Researcher: The target is the master regulator for biofilm formation from Bacillales, possibly a single domain of it: MVTDQQVIAKARELADVLAQTPEVARFKEAEAKVNGSDRVQTLIKRIKFLQKEAVNCKHYGKTEALAKVEQKIDKAMEELDSIPVVQAFQETQVEVNDLLQYVTVTLANSVTDRIIESTDGDVLAGKTGSGMAAEQARGGCGY

The starting design is a 63-residue minibinder: SPKGSFSPEFFKAVPKNIPQALKLNALVRSGKISPEEGERRMRKFRDKQFRIAMRKQIALMPD

The two are predicted to dock like this:
């Protein structure tokens, strides 16, 4: 019988492996380039100023002024998104996230499949689960 | 601690994406939605969470 502590130890080993992937390395490299970009830092300061203006407009109930400030924030965010070093960073964020999603979904599906396999060992004694067979036939393409 | 980092709000968004991915995976495996529809919904949710996280991170960065 495997203990909960042994299961958690394996999960931590997996996390160490995931931290060593090219996806994580590219994320760290891209973040450093964004942090070192004067254009990005200048644009961030402008967005922060506008965000403070929006808070003030909201506090004083200036609905029309708030809408105009929010439009300026949206345009500044679009400008930020157009900067190549920011685009590269955003792609690494997607890559890291999608790796973690894939691993998590794969784990969940694999555990489910192993439980079904052990139940299929009981099928010789009287299987009732046509729904389980149909579920297995459909479970080919998770994330 | 590093104050100009984009990582803190990004790593808060990742845990929010995981439950959604599991929910959509269950719908795909049960046949309630196609794998393509599951992927489209997950991409839309993920992209929205990252936009929110970026905006929050900027608000929290030092002046």
């Amino acid at each position: 019988m495997v203990t909960d502590q042994q299961v958690i130890a394996k999960a931590r080993e997996l996390a160490d492996v995931l931290a060593q992937t090219p996806e994580v390395a590219r994320f760290k490299e891209a973040e450093a380039k964004v942090n070192g970009s004067d254009r990005v830092q200048t644009l961030i300061k402008r967005i922060k100023f506008l965000q403070k203006e929006a808070v003030n407009c909201k506090h004083y109930g200036k609905t029309e002024a708030l809408a105009k400030v929010e439009q300026k924030i949206d345009k500044a965010m679009e400008e930020l998104d157009s900067i190549p070093v920011v685009q590269a960073f955003q792609e690494t964020q997607v890559e890291v996230n999608d790796l973690l999603q894939y691993v998590t979904v794969t784990l969940a599906n694999s555990v489910t499949d192993r439980i079904i396999e052990s139940t299929d060992g009981d099928v010789l004694a009287g299987k009732t689960g046509s729904g389980m067979a149909a579920e297995q036939a459909r479970g080919g393409c998770g994330y | 601690s590093p104050k100009g980092s984009f990582s803190p709000e990004f790593f808060k968004a990742v845990p929010k994406n995981i439950p959604q991915a599991l929910k959509l995976n269950a719908l795909v495996r049960s046949g309630k939605i196609s794998p393509e529809e599951g992927e489209r919904r997950m991409r839309k949710f993920r992209d929205k969470q990252f936009r929110i996280a970026m905006r929050k991170q900027i608000a929290l960065m030092p002046d």

Where does it sit?

Modeller: Every structure and every effect here comes from a computed prediction of the interface, not from measurement. The binder's two helices and end loops lie against a mostly helical site. The target offers hydrophobic residues such as F27, V34, I44, F89 and V105, among polar and charged ones such as E31, K48, N97, D98 and D113.

Researcher: The first candidate carries F50L in the binder's second helix, where phenylalanine rests against target Q93, V94 and N97. How does it fare?

Modeller: It comes out ahead in the prediction and becomes the incumbent, the design that new mutations build on. Leucine keeps Q93 and V94, while binder V14 gains contact with target L100. The smaller side chain may let the helices settle closer.

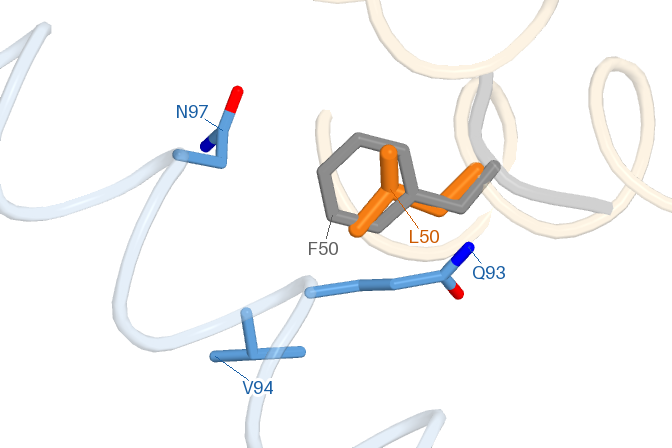
F50L beside target Q93, V94 and N97, with the old side chain gray, the new one orange and target residues blue. These views use one predicted model apiece and draw its polar contacts as dashes; only those that persist from model to model count as bonds in the text.

Researcher: What about I18V in the first helix, where isoleucine touches target T104?

Modeller: The modelled interface deteriorates, so isoleucine stays. Valine still reaches T104, but with one carbon fewer it probably fills the space less well.

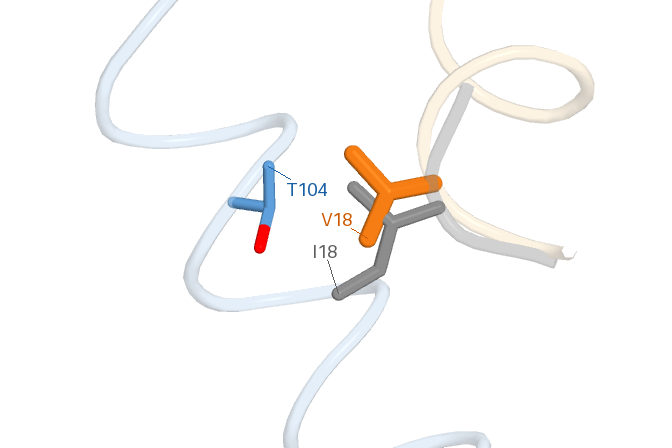
I18V beside target T104.

Researcher: And L22G with M42V? Binder L22 lies against target T104 and V105, and binder M42, in the second helix, against target Q101.

Modeller: The pair is predicted to be severely damaging and is dropped. Neither new residue keeps a steady contact, and the binder shifts position. Lost packing is a likely cause, and glycine may also loosen the first helix, but the two mutations cannot be judged separately.

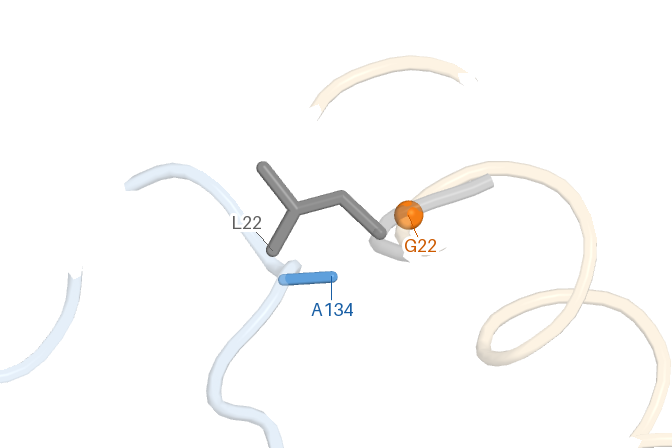
L22G near target A134, with the earlier binder superimposed on the candidate's pose.

Researcher: What does I18A do at the binder's contact with target T104?

Modeller: It falls behind the incumbent in the prediction. Alanine only grazes T104. Together with valine, that suggests the position needs isoleucine's bulk.

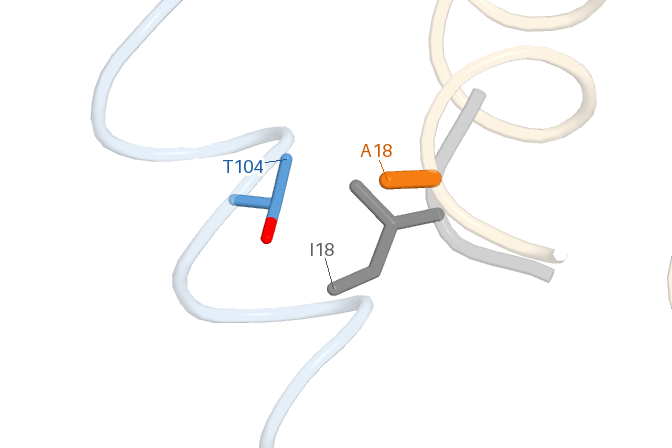
I18A beside target T104.

Researcher: Binder S5, in the opening loop, just brushes target E31. What happens with S5A?

Modeller: It is predicted to be neutral and is not kept. A backbone hydrogen bond to target N35 appears, while the one from binder F6 to E31 disappears, perhaps an even trade.

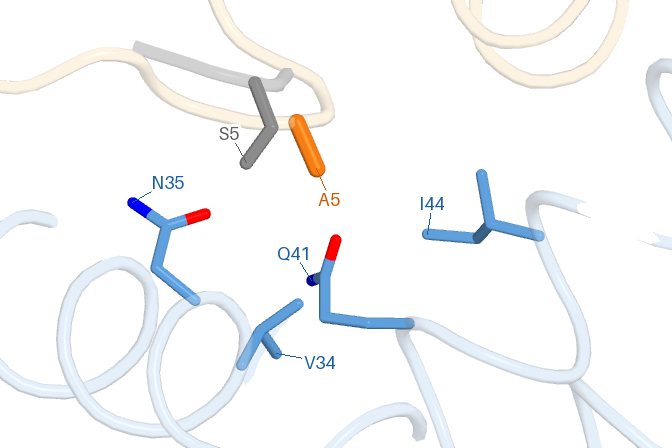
S5A near target V34, N35, Q41 and I44.

Researcher: How about F6L with L60A? Besides its backbone bond, binder F6 nestles against target V34, I44 and F89. Binder L60, in the second helix, has no lasting target contact.

Modeller: The modelled interface improves, and both mutations enter the incumbent. L6 keeps V34 and F89 but lacks the I44 contact and the E31 bond, while A60 stays clear of the target. These contacts do not explain the gain or show which mutation supplies it.

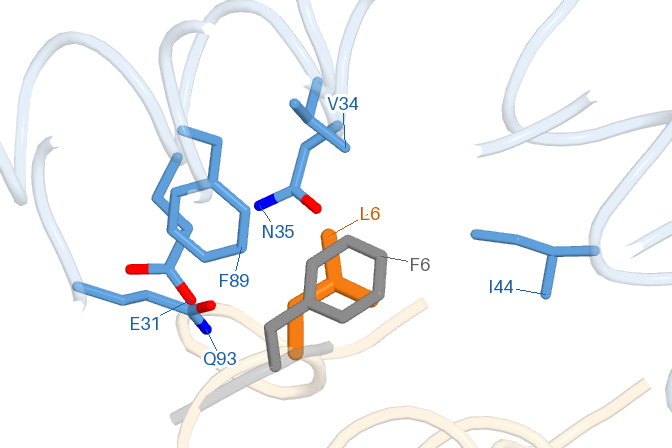
F6L among target E31, V34, I44 and F89.

Researcher: Binder M54, in the second helix, leans on target F89. What does M54R do?

Modeller: It is predicted to be deleterious, so methionine remains. Arginine touches target Q90 instead, probably giving up useful hydrophobic cover for the aromatic ring.

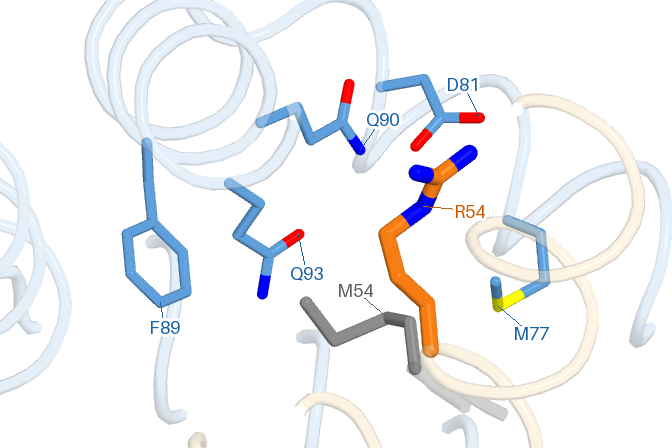
M54R near target M77, F89 and Q90.

Researcher: And P2S, where the binder's opening loop makes no steady contact?

Modeller: The candidate comes out about level in the prediction, leaving the incumbent in place. Serine does not engage the target either.

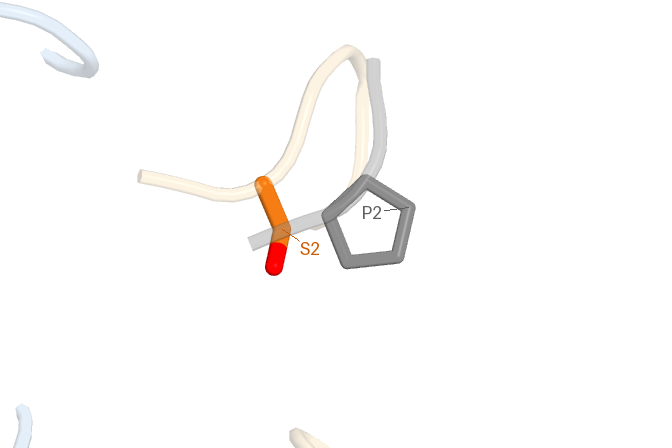
P2S, with no target residue close enough to draw.

Researcher: Binder S7, early in the first helix, hydrogen-bonds to target E31. What about S7G?

Modeller: That candidate comes out behind in the prediction. Glycine bonds to E31 through its backbone, but it has no hydroxyl to offer the carboxylate, and its flexibility may fray the helix.

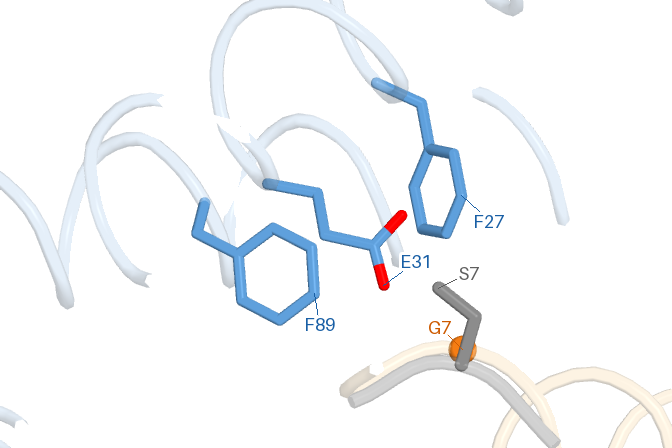
S7G beside target F27, E31 and F89.

Researcher: P15A changes a first-helix proline that has no regular contact with the target. Does it matter?

Modeller: It is predicted to be advantageous and joins the incumbent. Alanine makes no steady contact either, but binder F10 now also reaches target N97. Replacing proline restores a backbone amide hydrogen, which may regularize the helix and position its interface residues better.

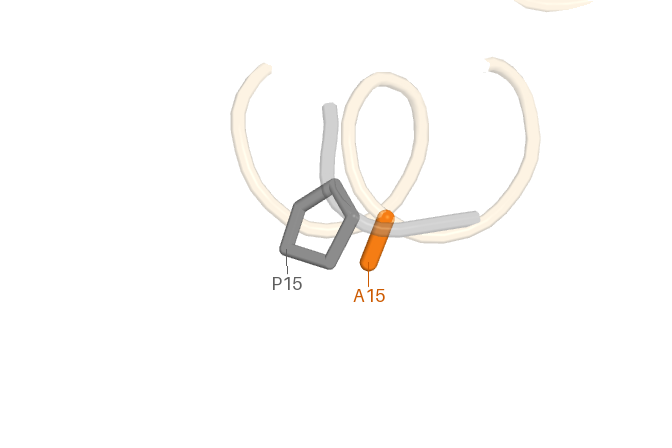
P15A, with no target residue near enough to show.

Researcher: What about L6F with A60K? Binder L6 now touches target V34 and F89 and has a backbone bond to E31, while binder A60 has no steady partner.

Modeller: The pair is predicted to be tolerated, without displacing the incumbent. Phenylalanine adds packing against target E31 and I44, and lysine skims target K48. However, binder S7 loses its bond to E31 and binder F11 leaves target F27, which may cancel the gains.

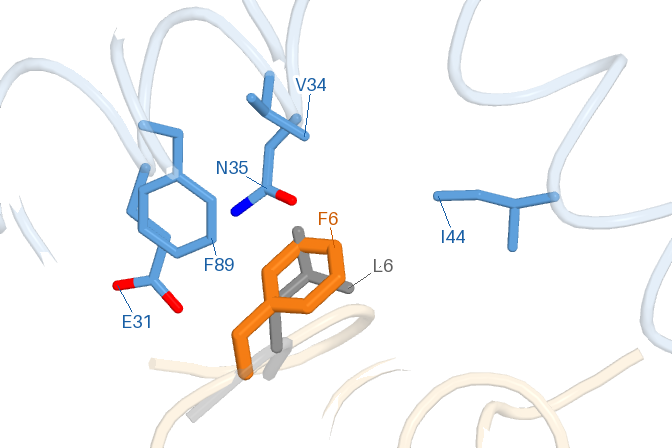
L6F among target E31, V34, I44 and F89.

Researcher: And L50D with R55F, both in the second helix? Binder L50 touches target Q93 and V94. Binder R55 forms a salt bridge with target D74 and a backbone bond with target Q51.

Modeller: The modelled interface deteriorates sharply, and neither is kept. Aspartate hardly reaches target N97. Phenylalanine retains the backbone bond and rests on target Q51 and I73, but the salt bridge is gone. Putting charge on a packing surface and removing a charge pair could each contribute.

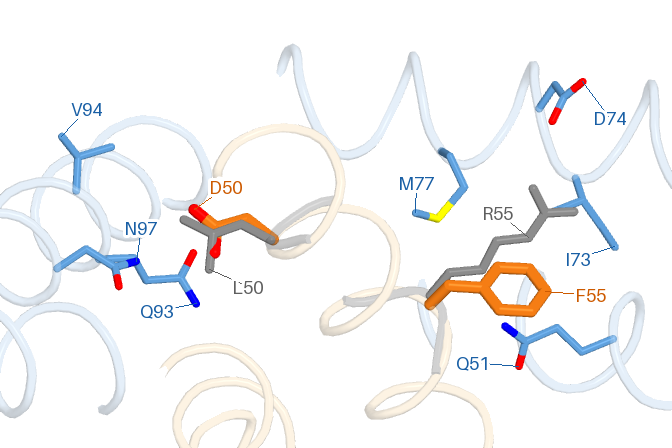
R55F and L50D near target Q51, I73, D74, Q93, V94 and N97.

Researcher: Binder F10, in the first helix, spans target F27, Q93, V96 and N97. How does F10L fare?

Modeller: The prediction puts it behind the incumbent. Leucine retains only F27 and Q93, and binder S7, F11 and L50 also lose contacts. The broad ring seems to fill this patch and brace its neighbours.

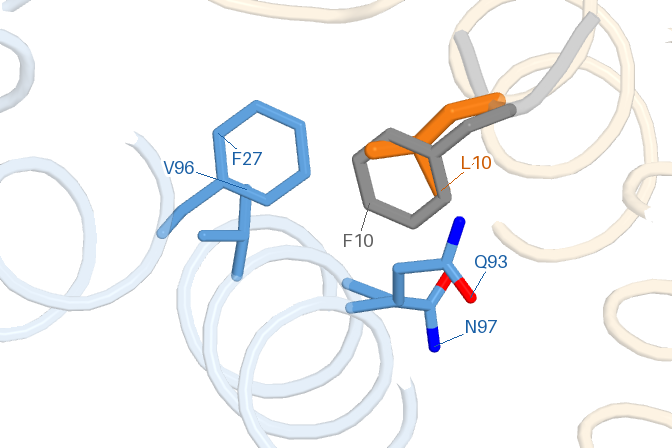
F10L among target F27, Q93, V96 and N97.

Researcher: Binder R46, in the second helix, lies along target V94, N97 and D98 and forms a salt bridge with D98. What does R46K do?

Modeller: It is predicted to be damaging, so arginine stays. Lysine keeps the salt bridge and the N97 contact but leaves V94, and binder M42 and L50 lose packing too. Positive charge alone appears insufficient.

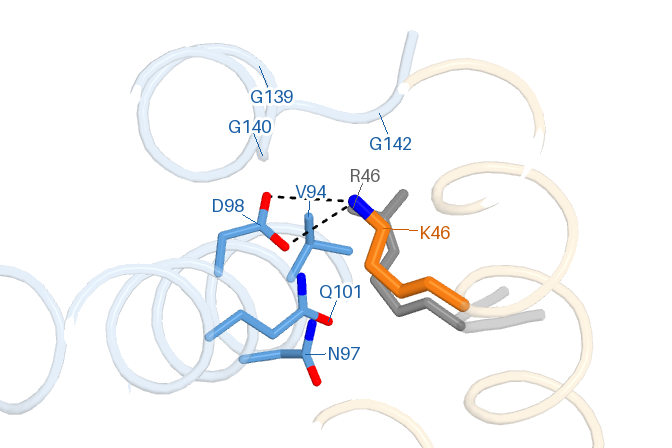
R46K near target V94, N97, D98 and Q101.

Researcher: What about E39G in the same helix, where glutamate lightly touches target M132 and G140?

Modeller: The modelled interface is about as good as before, and the incumbent stands. Glycine grazes target G142 and Y143, while binder R43 gains a hydrogen bond to the backbone of target C141. The glutamate probably contributes little at this edge.

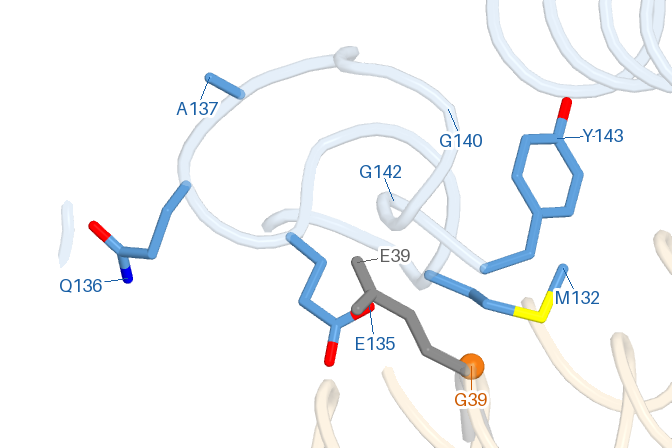
E39G near target M132, G140, G142 and Y143.

Researcher: And R46Q, replacing the arginine that covers target V94 and N97 and pairs with D98?

Modeller: This mutation is predicted to be deleterious and is not kept. Glutamine hydrogen-bonds to target N97, D98 and Q101, and binder R43 takes up a salt bridge with D98. As with lysine, though, the V94 contact goes and binder M42 and L50 lose packing, suggesting that arginine's length and shape matter.

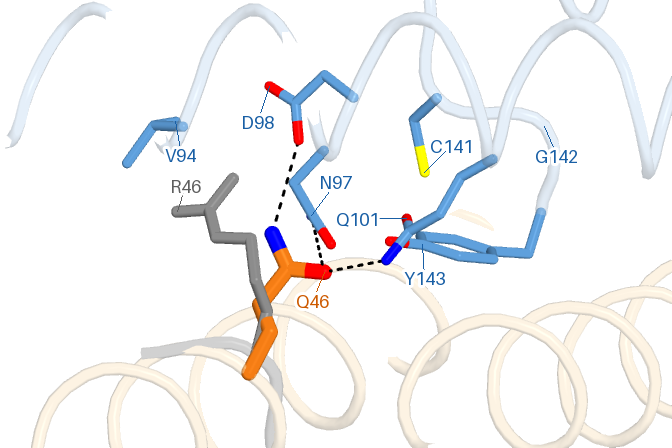
R46Q near target V94, N97, D98 and Q101.

Researcher: What does L6F do alone, where leucine touches target V34 and F89 and bonds to E31 through the backbone?

Modeller: It is predicted to be neutral, so leucine remains. The ring again adds packing on target E31 and I44, while binder S7, F11 and M61 lose contacts. This hints that L60A mattered in the earlier paired gain, although P15A has since changed the background.

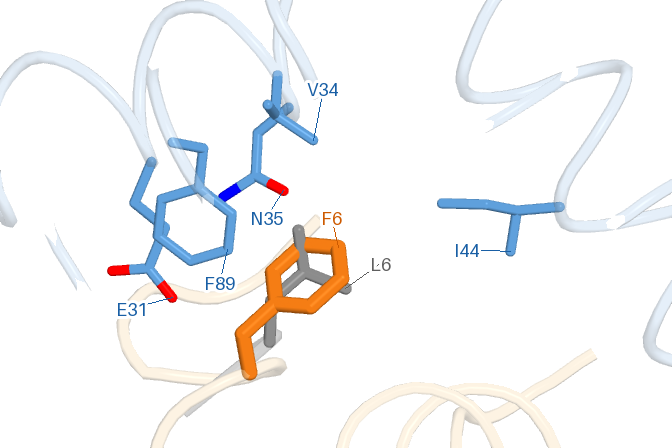
L6F beside target E31, V34, I44 and F89.

Researcher: Which design is best overall?

Modeller: The incumbent carrying F6L, P15A, F50L and L60A comes out far ahead of the start, with a confidently predicted interface: SPKGSLSPEFFKAVAKNIPQALKLNALVRSGKISPEEGERRMRKFRDKQLRIAMRKQIAAMPD

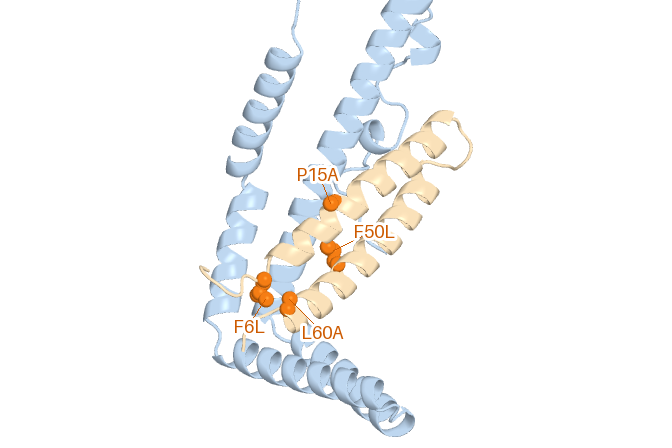
The final complex, with the target pale blue, the binder pale orange and the side chains changed by F6L, P15A, F50L and L60A as orange spheres.

Researcher: What does this target want from a binder?

Modeller: The predictions favor hydrophobic side chains sized to each patch. On the binder, that means an aromatic ring at 10 against target F27 and V96, isoleucine at 18 against target T104, leucine at 50 against target V94, and methionine at 54 against target F89. Position 6 accepts leucine or phenylalanine, and 15 does better with alanine than proline.

They also favor partners for the target's acids: serine at binder position 7 for E31, and arginine at 46 for D98, where it supplies packing as well as charge. Binder L22, M42 and R55 look worth keeping, though they change only in paired mutations. Peripheral positions 2, 5 and 39 tolerate the substitutions tried.

The predictions argue against shrinking the side chains at 10, 18 or 46, placing glycine on the first helix's contact face, and putting charge at 54 or, less certainly, at 50.